Mutating a nanobody against a Streptomyces restriction endonuclease

Target, a Streptomyces restriction endonuclease (possibly one domain of it): MAALTPPTSTRVEFLSLVEAVLAWEPQGPGVPDRDTVRDAVDQFTAHGRDLAAQLRALLGSCPTSSPQVACARATLREADWRLPLPPPLALPQAVLRAQNLGRLIEALHRAADLIQAEQTGATGRQAHPRACLPEDFT

Starting nanobody binder, numbered sequentially rather than by an antibody scheme: EVQLVESGGGLVQPGGSLRLSCAASDYTFSSLNMGWYRQAPGKGREFVAAITRSSLTFYADSVKGRFTISRDNSKNTVYLQMNSLRAEDTAVYYCAAWKFSDINDRYWGQGTQVTVSS

Here is the predicted structure of the unmutated complex.
């Protein structure tokens, strides 16, 4: 298994959608309607499952233990906890759920990027290891 | 099935403007996210701009500040106003429609050519 599904348009689209979803307010005149929020939850859930499966495959071929592997495992534990949750009934909570799923999408991408960089022996780029998970998860 | 028909493409000089339109044939237009993509010869299709059914907009970095997406649900139409056009904007522009849950399964139009050339 090579890289995460990269067609640049698909990754750019999802990360652009995450950015838009993170700008939502859970209440107010700009709040998205329920069908849009539900669609975001469904799309991020499906994409998160795909990313988590890809990250597991990367880890299965990774013979070493490292901070990047520990980060990826922590991110997968959050994915396992969050992805099966049913949508909340209340709209503000559903908006927050979509936003947290968006942050999980970002975390899964970061984890996979770090594992792939470690496996390819990427040089010169000392990525600053941020906390693996958003503070909201912990 | 949603049918999407683009119009408004053409030949324009650098620095010029065009407005693309995409008319949808389905009464569920107001429930869909809409977007514009482009494909230059010999290149992959790339995201340009999108607008959610709640009219939340987002753009590729290469077009921010120059392009504006909008929608008119009473006409089942999405628009792309393209200003300050550059040669690298030359492409076939495609309209797309999707739900968030189905972003990988989009409806596509046939495309309209935009050519920016002196």
């Amino acid at each position: 298994m090579a890289a995460l599904t990269p067609p640049t348009s698909t990754r750019v689209e999802f990360l652009s959608l995450v950015e838009a979803v993170l700008a939502w307010e859970p209440q107010g005149p700009g709040v998205p309607d329920r069908d849009t929020v539900r669609d975001a939850v469904d799309q991020f859930t499906a994409h998160g499952r795909d990313l988590a499966a890809q990250l597991r495959a990367l880890l299965g071929s990774c013979p070493t233990s490292s901070p990047q592997v520990a980060c990826a495992r922590a991110t997968l534990r959050e994915a396992d906890w969050r992805l099966p949750l049913p949508p909340p009934l209340a709209l503000p909570q559903a908006v927050l759920r979509a936003q947290n799923l968006g942050r999980l999408i970002e975390a899964l991408h970061r984890a996979a990027d770090l594992i792939q960089a470690e496996q390819t022996g990427a040089t010169g780029r000392q990525a600053h290891p941020r906390a693996c998970l958003p503070e909201d998860f912990t | 099935e949603v049918q999407l028909v683009e119009s408004g493409g053409g030949l324009v000089q650098p620095g010029g403007s065009l407005r693309l339109s995409c008319a949808a044939s389905d009464y569920t237009f107001s429930s869909l996210n809409m977007g514009w993509y482009r494909q230059a010869p010999g290149k992959g299709r790339e995201f340009v701009a999108a607008i959610t059914r709640s009219s939340l907009t987002f753009y590729a970095d290469s077009v921010k500040g120059r392009f504006t997406i909008s929608r008119d649900n009473s006409k089942n139409t999405v628009y792309l106003q393209m200003n300050s056009l550059r040669a690298e904007d030359t492409a076939v522009y495609y309209c797309a429609a999707w739900k968030f849950s189905d972003i990988n399964d989009r409806y596509w139009g046939q495309g309209t050519q935009v050519t920016v050339s002196s």

Nothing here was tested in an assay: all structures and all effects on binding are a model's predictions.

1. Q: What does K99P, in the binder's CDR3, do to the starting design? A: The mutant is predicted to bind far more tightly and becomes the baseline. The starting design cannot be placed reliably on the target, whereas this one can. P99 has no consistent contact with the target, so the effect is probably indirect: proline restricts the backbone and may hold CDR3 in a suitable shape.

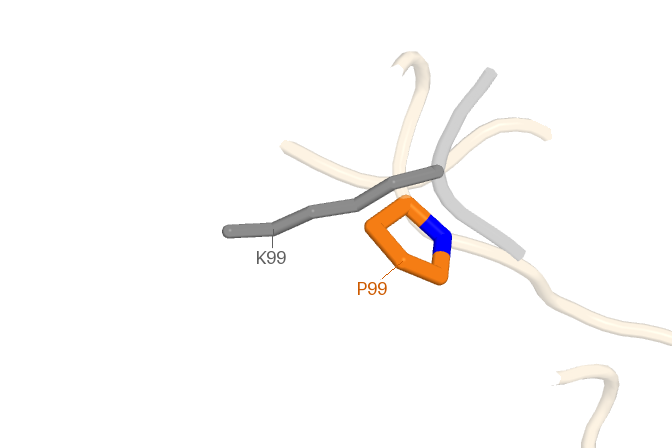
K99P, with the old binder laid onto the new pose, the old side chain gray and the new one orange; target residues, blue in these close-ups, are too distant to appear. Only one of the repeated predictions is pictured each time, with dashes for its possible hydrogen bonds; the discussion ignores those that don't recur across predictions.

2. Q: How does R53S, in CDR2, compare with the baseline? A: It comes out far behind in the prediction. The binder's R53 forms salt bridges with target D39 and D42, and with serine the model finds no dependable binding mode. A short, neutral side chain presumably cannot replace arginine's reach and charge at this acidic patch.

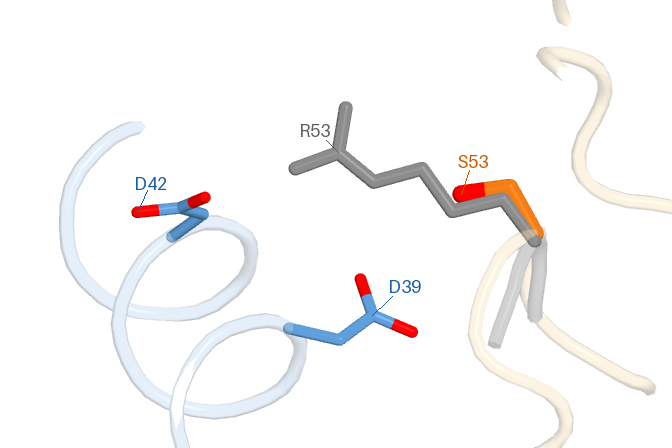
R53S laid onto the baseline's pose, beside target D39 and D42.

3. Q: What follows from L56Y, also in CDR2? A: Predicted affinity is much lower. The binder's L56 nestles against target L17, W24 and T36, a largely nonpolar site, while the mutant's placement is uncertain. The site may need leucine's particular shape, which a larger, rigid ring with a hydroxyl would not match.

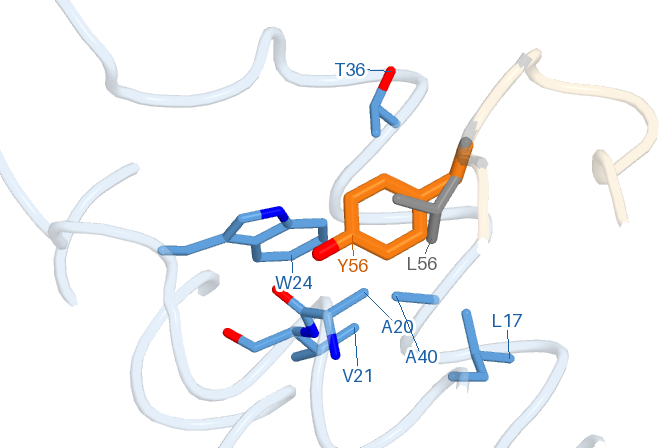
L56Y laid onto the baseline's pose, among target L17, A20, V21, W24, T36 and A40.

4. Q: What is the effect of S101R in CDR3? A: It is predicted to be beneficial and joins K99P in the baseline. Serine only grazes target A46, and arginine grazes both A46 and D50. No salt bridge appears, but a positive charge near the acidic D50 may provide some attraction.

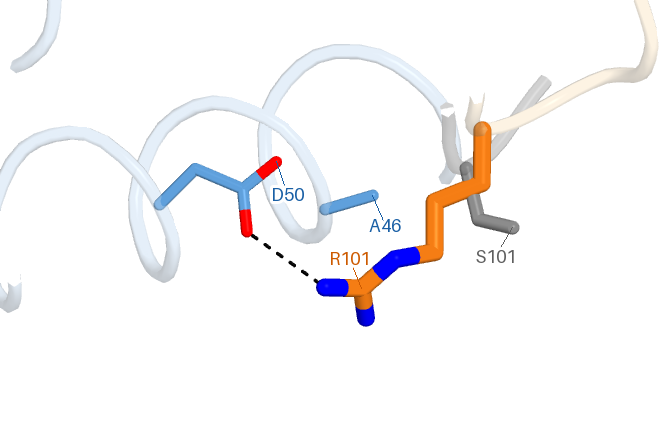
S101R beside target A46 and D50.

5. Q: How does I103V, which shortens a CDR3 side chain by one carbon, fare? A: The mutant is far less likely to bind, by the model. Isoleucine rests against target T10, E13 and F14, and valine no longer reaches E13. In CDR2, the binder's R53 also loses its salt bridge to target D42, and S54 its backbone hydrogen bond to target D39. A poorer fit at 103 may therefore shift the whole binder.

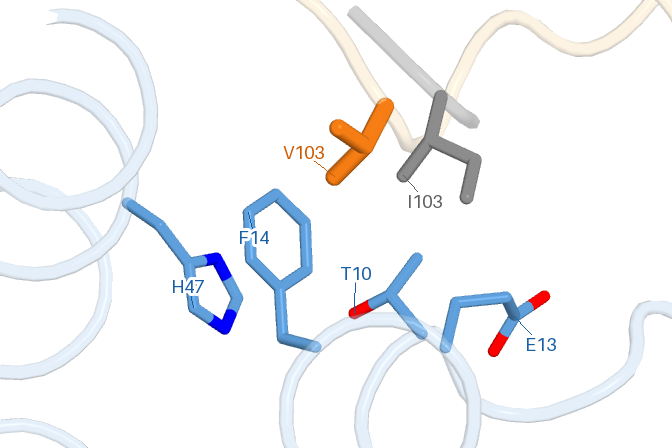
I103V with target T10, E13, F14 and H47.

6. Q: What happens with F58K in CDR2? A: Binding is predicted to be much weaker. The binder's F58 lies against target E13, S16 and L17; with lysine, no reliable arrangement emerges. Although E13 is acidic, this stretch of helix seems to favor a broad nonpolar face over a flexible, charged chain.

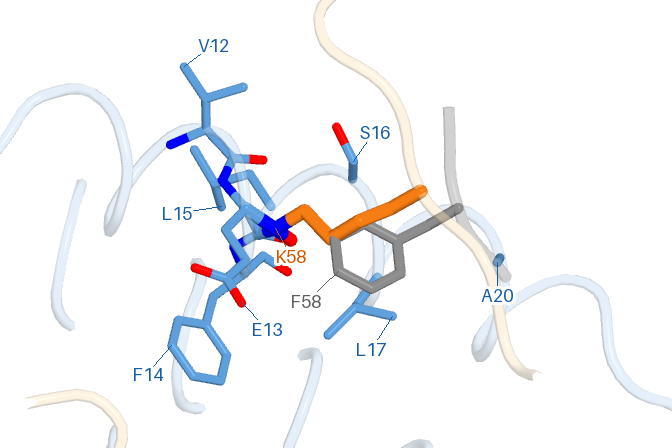
F58K with target V12, E13, F14, L15, S16, L17 and A20.

7. Q: What about S54R + F100E, in CDR2 and CDR3 respectively? A: The pair is predicted to be strongly deleterious. In the baseline, S54 sits against target D39 and hydrogen-bonds to it, including through the backbone, while F100 covers target D42 and Q43. The mutant has no settled position. Arginine may crowd D39 and glutamate may repel D42, but this mutant cannot separate the two effects.

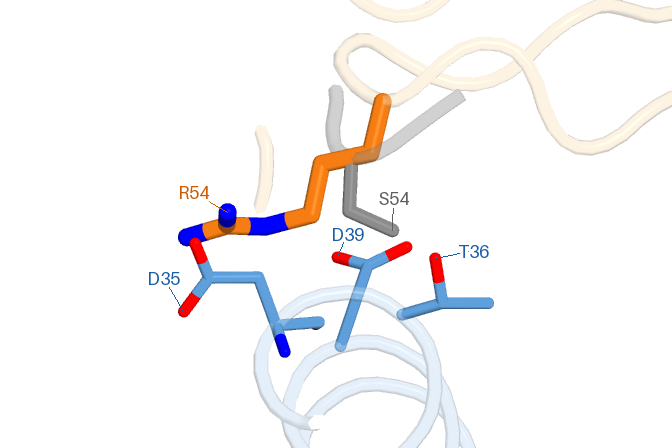
S54R, one mutation of the pair, near target D35, T36 and D39.

8. Q: And S54E on its own? A: This mutant falls far behind in the prediction, and the model cannot place it with confidence. Serine's close hydrogen bonding to target D39 probably leaves little room for a longer side chain. A negative charge beside that aspartate could add repulsion to the crowding.

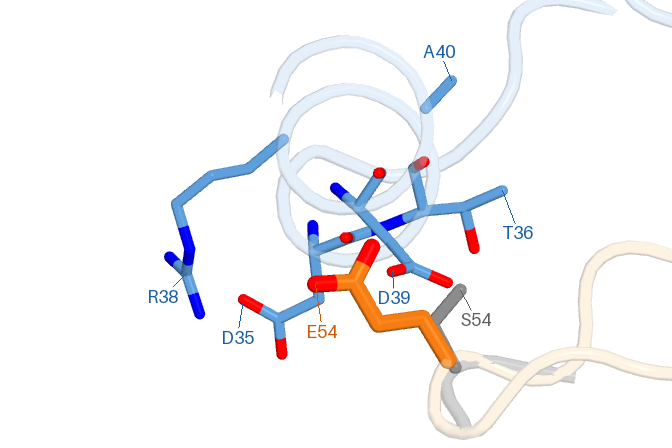
S54E laid onto the baseline's pose, near target D35, T36, R38, D39 and A40.

9. Q: How does the CDR2 pair R53H + F58Y compare? A: Its predicted affinity is far lower, and its binding mode is unresolved. Histidine is shorter than arginine and mostly uncharged, a poor partner for target D39 and D42. Tyrosine keeps the ring that meets target E13, S16 and L17 but adds a hydroxyl. The result for R53S suggests that losing arginine could be enough, so tyrosine's share is unknown.

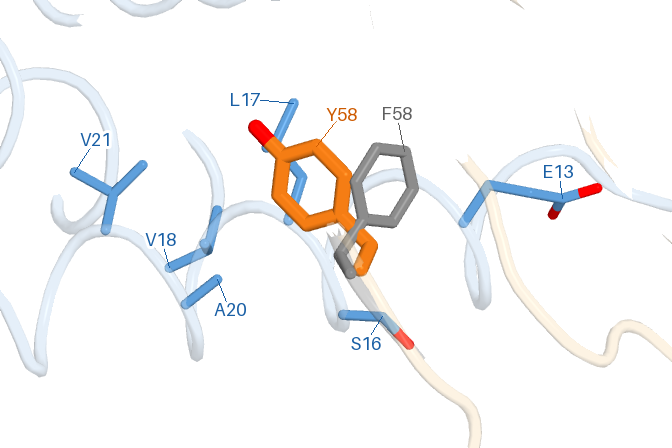
F58Y, from the double mutant laid onto the baseline's pose, with target E13, S16, L17, V18, A20 and V21.

10. Q: What does F58I + I103L do? A: By the model, binding becomes much less likely, with no trustworthy complex. The baseline's F58 and I103 both touch target E13, with F58 extending to S16 and L17, and I103 to T10 and F14. Both replacements remain hydrophobic, which suggests that shape matters too, though either mutation could be responsible.

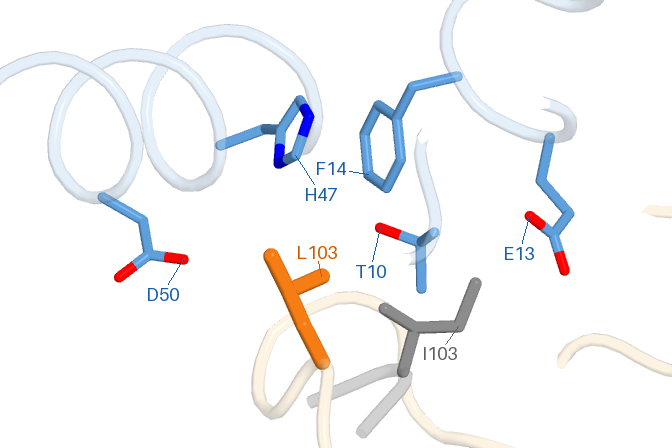
I103L, from the double mutant, with target T10, E13, F14, H47 and D50.

11. Q: What is the outcome of T57P + R106K, in CDR2 and CDR3 respectively? A: The mutant is predicted to bind more tightly, and both mutations enter the baseline. P57 brushes target A20 as threonine did, and K106 keeps arginine's salt bridge to target E13. The binder's S54 actually loses its backbone hydrogen bond to target D39, so the contacts do not explain the gain. Proline might stiffen CDR2, but neither mutation can be credited alone.

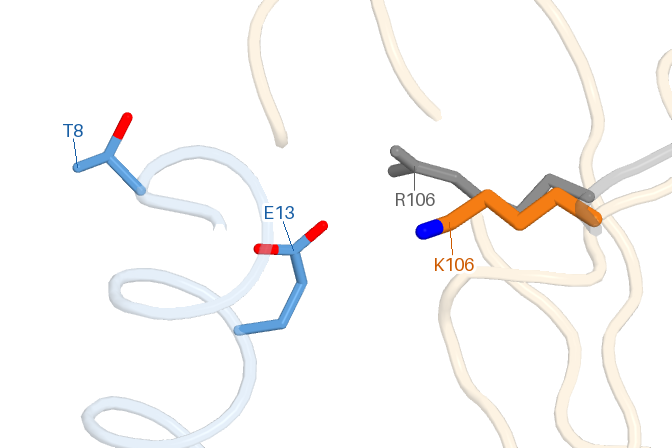
R106K with target T8 and E13.

12. Q: How does R53I + L56V, both in CDR2, fare against this baseline? A: It trails far behind in the prediction and has no well-defined placement. Isoleucine cannot form R53's salt bridges with target D39 and D42, and valine may be too short to fill L56's site at target L17, W24 and T36. Their separate costs are unknown.

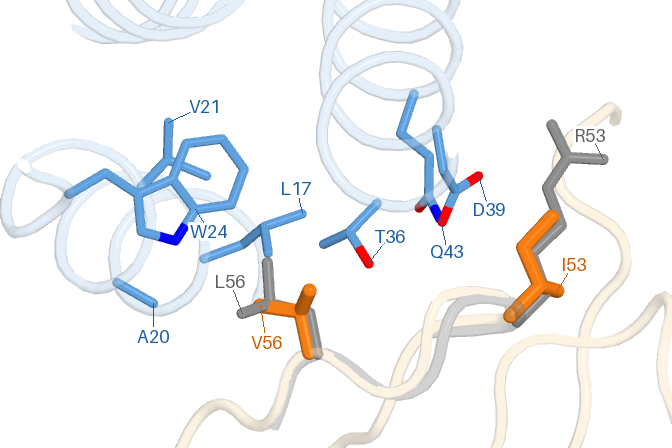
R53I + L56V laid onto the baseline's pose, with target L17, A20, V21, W24, T36, D39 and Q43.

13. Q: What does I103L do by itself? A: Predicted affinity drops sharply. Like valine, leucine keeps target T10 and F14 but loses E13. The binder's T52 gains contact with target L17, while its Y59 loses a backbone hydrogen bond to target S16. Leucine and isoleucine are isomers, so the position of the branch appears to affect how the binder seats itself.

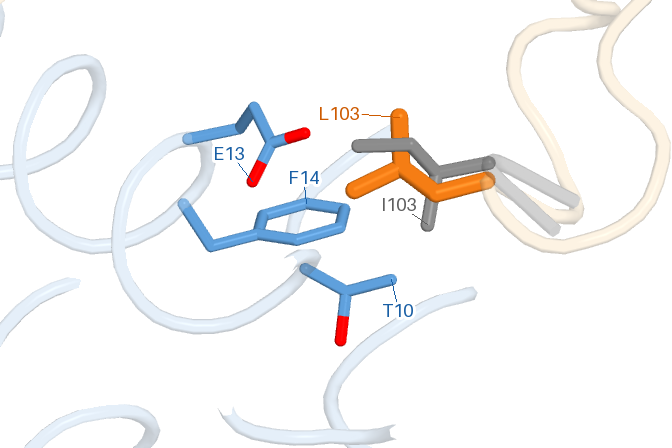
I103L with target T10, E13 and F14.

14. Q: What about S54Y? A: The mutant is predicted to bind far more weakly. The baseline's S54 tucks against target T36 and D39 and hydrogen-bonds to D39; with tyrosine, the binder's position is uncertain. Positive, negative and aromatic replacements have all accompanied large predicted losses, which points to bulk as the shared problem.

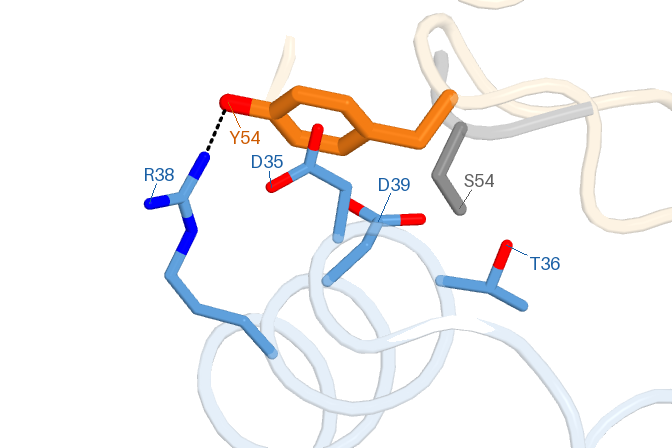
S54Y near target D35, T36, R38 and D39.

15. Q: How does R53N affect the baseline? A: It is predicted to be highly deleterious, leaving no reliable binding mode. Arginine lies along target D39 and pairs its charge with D39 and D42. Asparagine can donate hydrogen bonds but is short and neutral, so polarity alone appears insufficient.

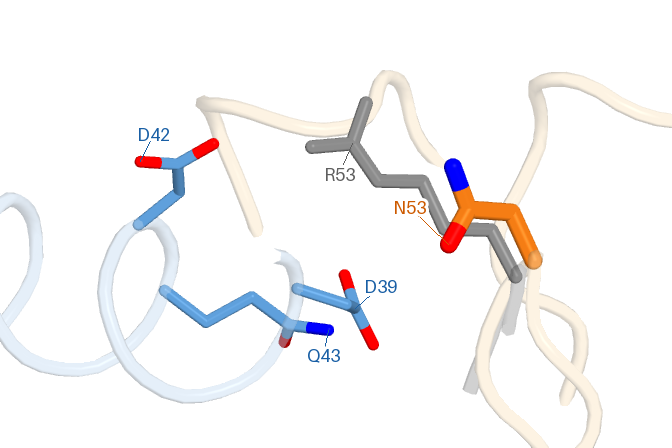
R53N near target D39, D42 and Q43.

16. Q: What results from R53S + F100L? A: The mutant is much less likely to bind, by the model. S53 only skims target D39, and the salt bridges are gone. L100 still meets target D42 and Q43, as phenylalanine did. Given the earlier result for R53S alone, the lost arginine is the likelier cause, and leucine's own effect remains open.

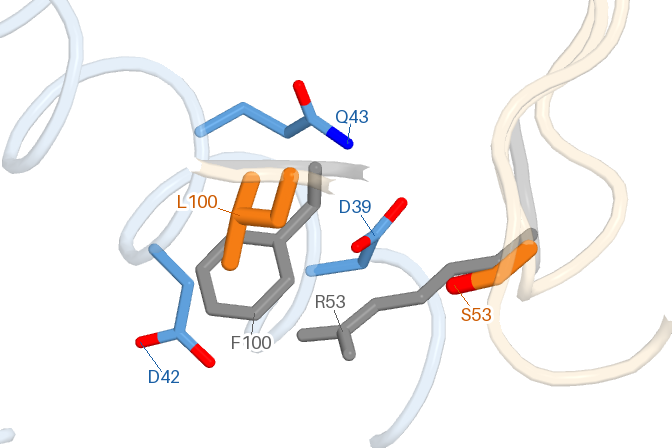
R53S + F100L with target D39, D42 and Q43.

17. Q: And R53S + I103P? A: This pair finishes far behind in the prediction. S53 has no lasting contact with the target, where arginine engaged D39 and D42. P103 keeps target F14 but loses T10 and E13. Both loops give up contacts, so both mutations plausibly contribute.

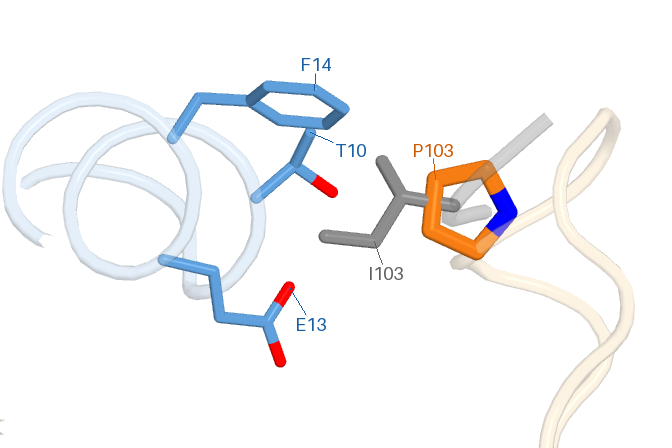
I103P, from the double mutant, with target T10, E13 and F14.

18. Q: What is the effect of F58Y + I103F? A: Predicted affinity is lower, though by less than for the other mutants at these positions. Y58 retains target E13, S16 and L17, and F103 retains target T10, E13 and F14. However, the binder's framework F47 loses contact with target V12. The larger side chains may nudge the binder outward, but which one matters is unclear.

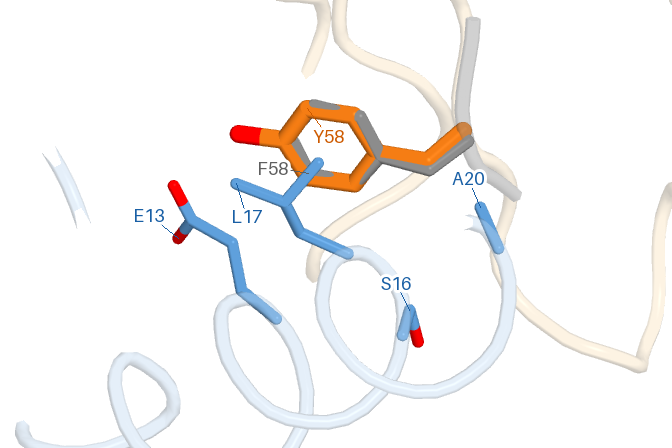
F58Y, from the double mutant, with target E13, S16, L17 and A20.

The best design overall is the baseline carrying T57P + K99P + S101R + R106K. It is predicted to bind far more tightly than the starting design, with a confidently modelled interface.

Final sequence: EVQLVESGGGLVQPGGSLRLSCAASDYTFSSLNMGWYRQAPGKGREFVAAITRSSLPFYADSVKGRFTISRDNSKNTVYLQMNSLRAEDTAVYYCAAWPFRDINDKYWGQGTQVTVSS

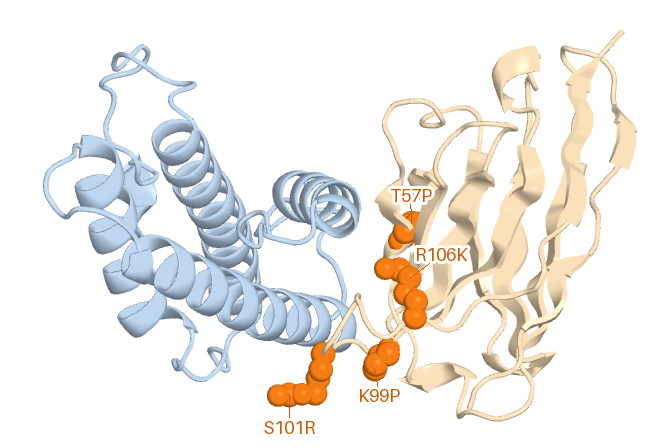
The final complex, with the target pale blue, the binder pale orange and the side chains that differ from the start as orange spheres.

The predictions favor a binder that matches two helical stretches of this target. On the acidic stretch, they favor arginine at binder position 53 for target D39 and D42, and a small hydrogen-bonding serine at 54 for D39. Binder T52 also hydrogen-bonds to target D39, binder N33 does so to target Q43, and binder F100 covers target D42 and Q43. Arginine at 101, near target D50, is predicted to help.

On the stretch from target T10 to A20, the predictions favor closely fitted nonpolar side chains: isoleucine at binder position 103, phenylalanine at 58, and leucine at 56, which also reaches target W24 and T36. Target E13 takes a salt bridge from binder K106 and a hydrogen bond from binder Y37. Binder F47, Y59 and K64 add contacts with target V12, S16 and E19 respectively, while binder D61 sits near the like-charged E19; none of these four was mutated. Proline is favored at binder position 99, probably for loop shape, whereas P57 is supported only together with K106.

The predictions argue against removing the binder's R53, enlarging S54, putting tyrosine at 56 or lysine at 58, and assuming that valine or leucine can stand in for I103.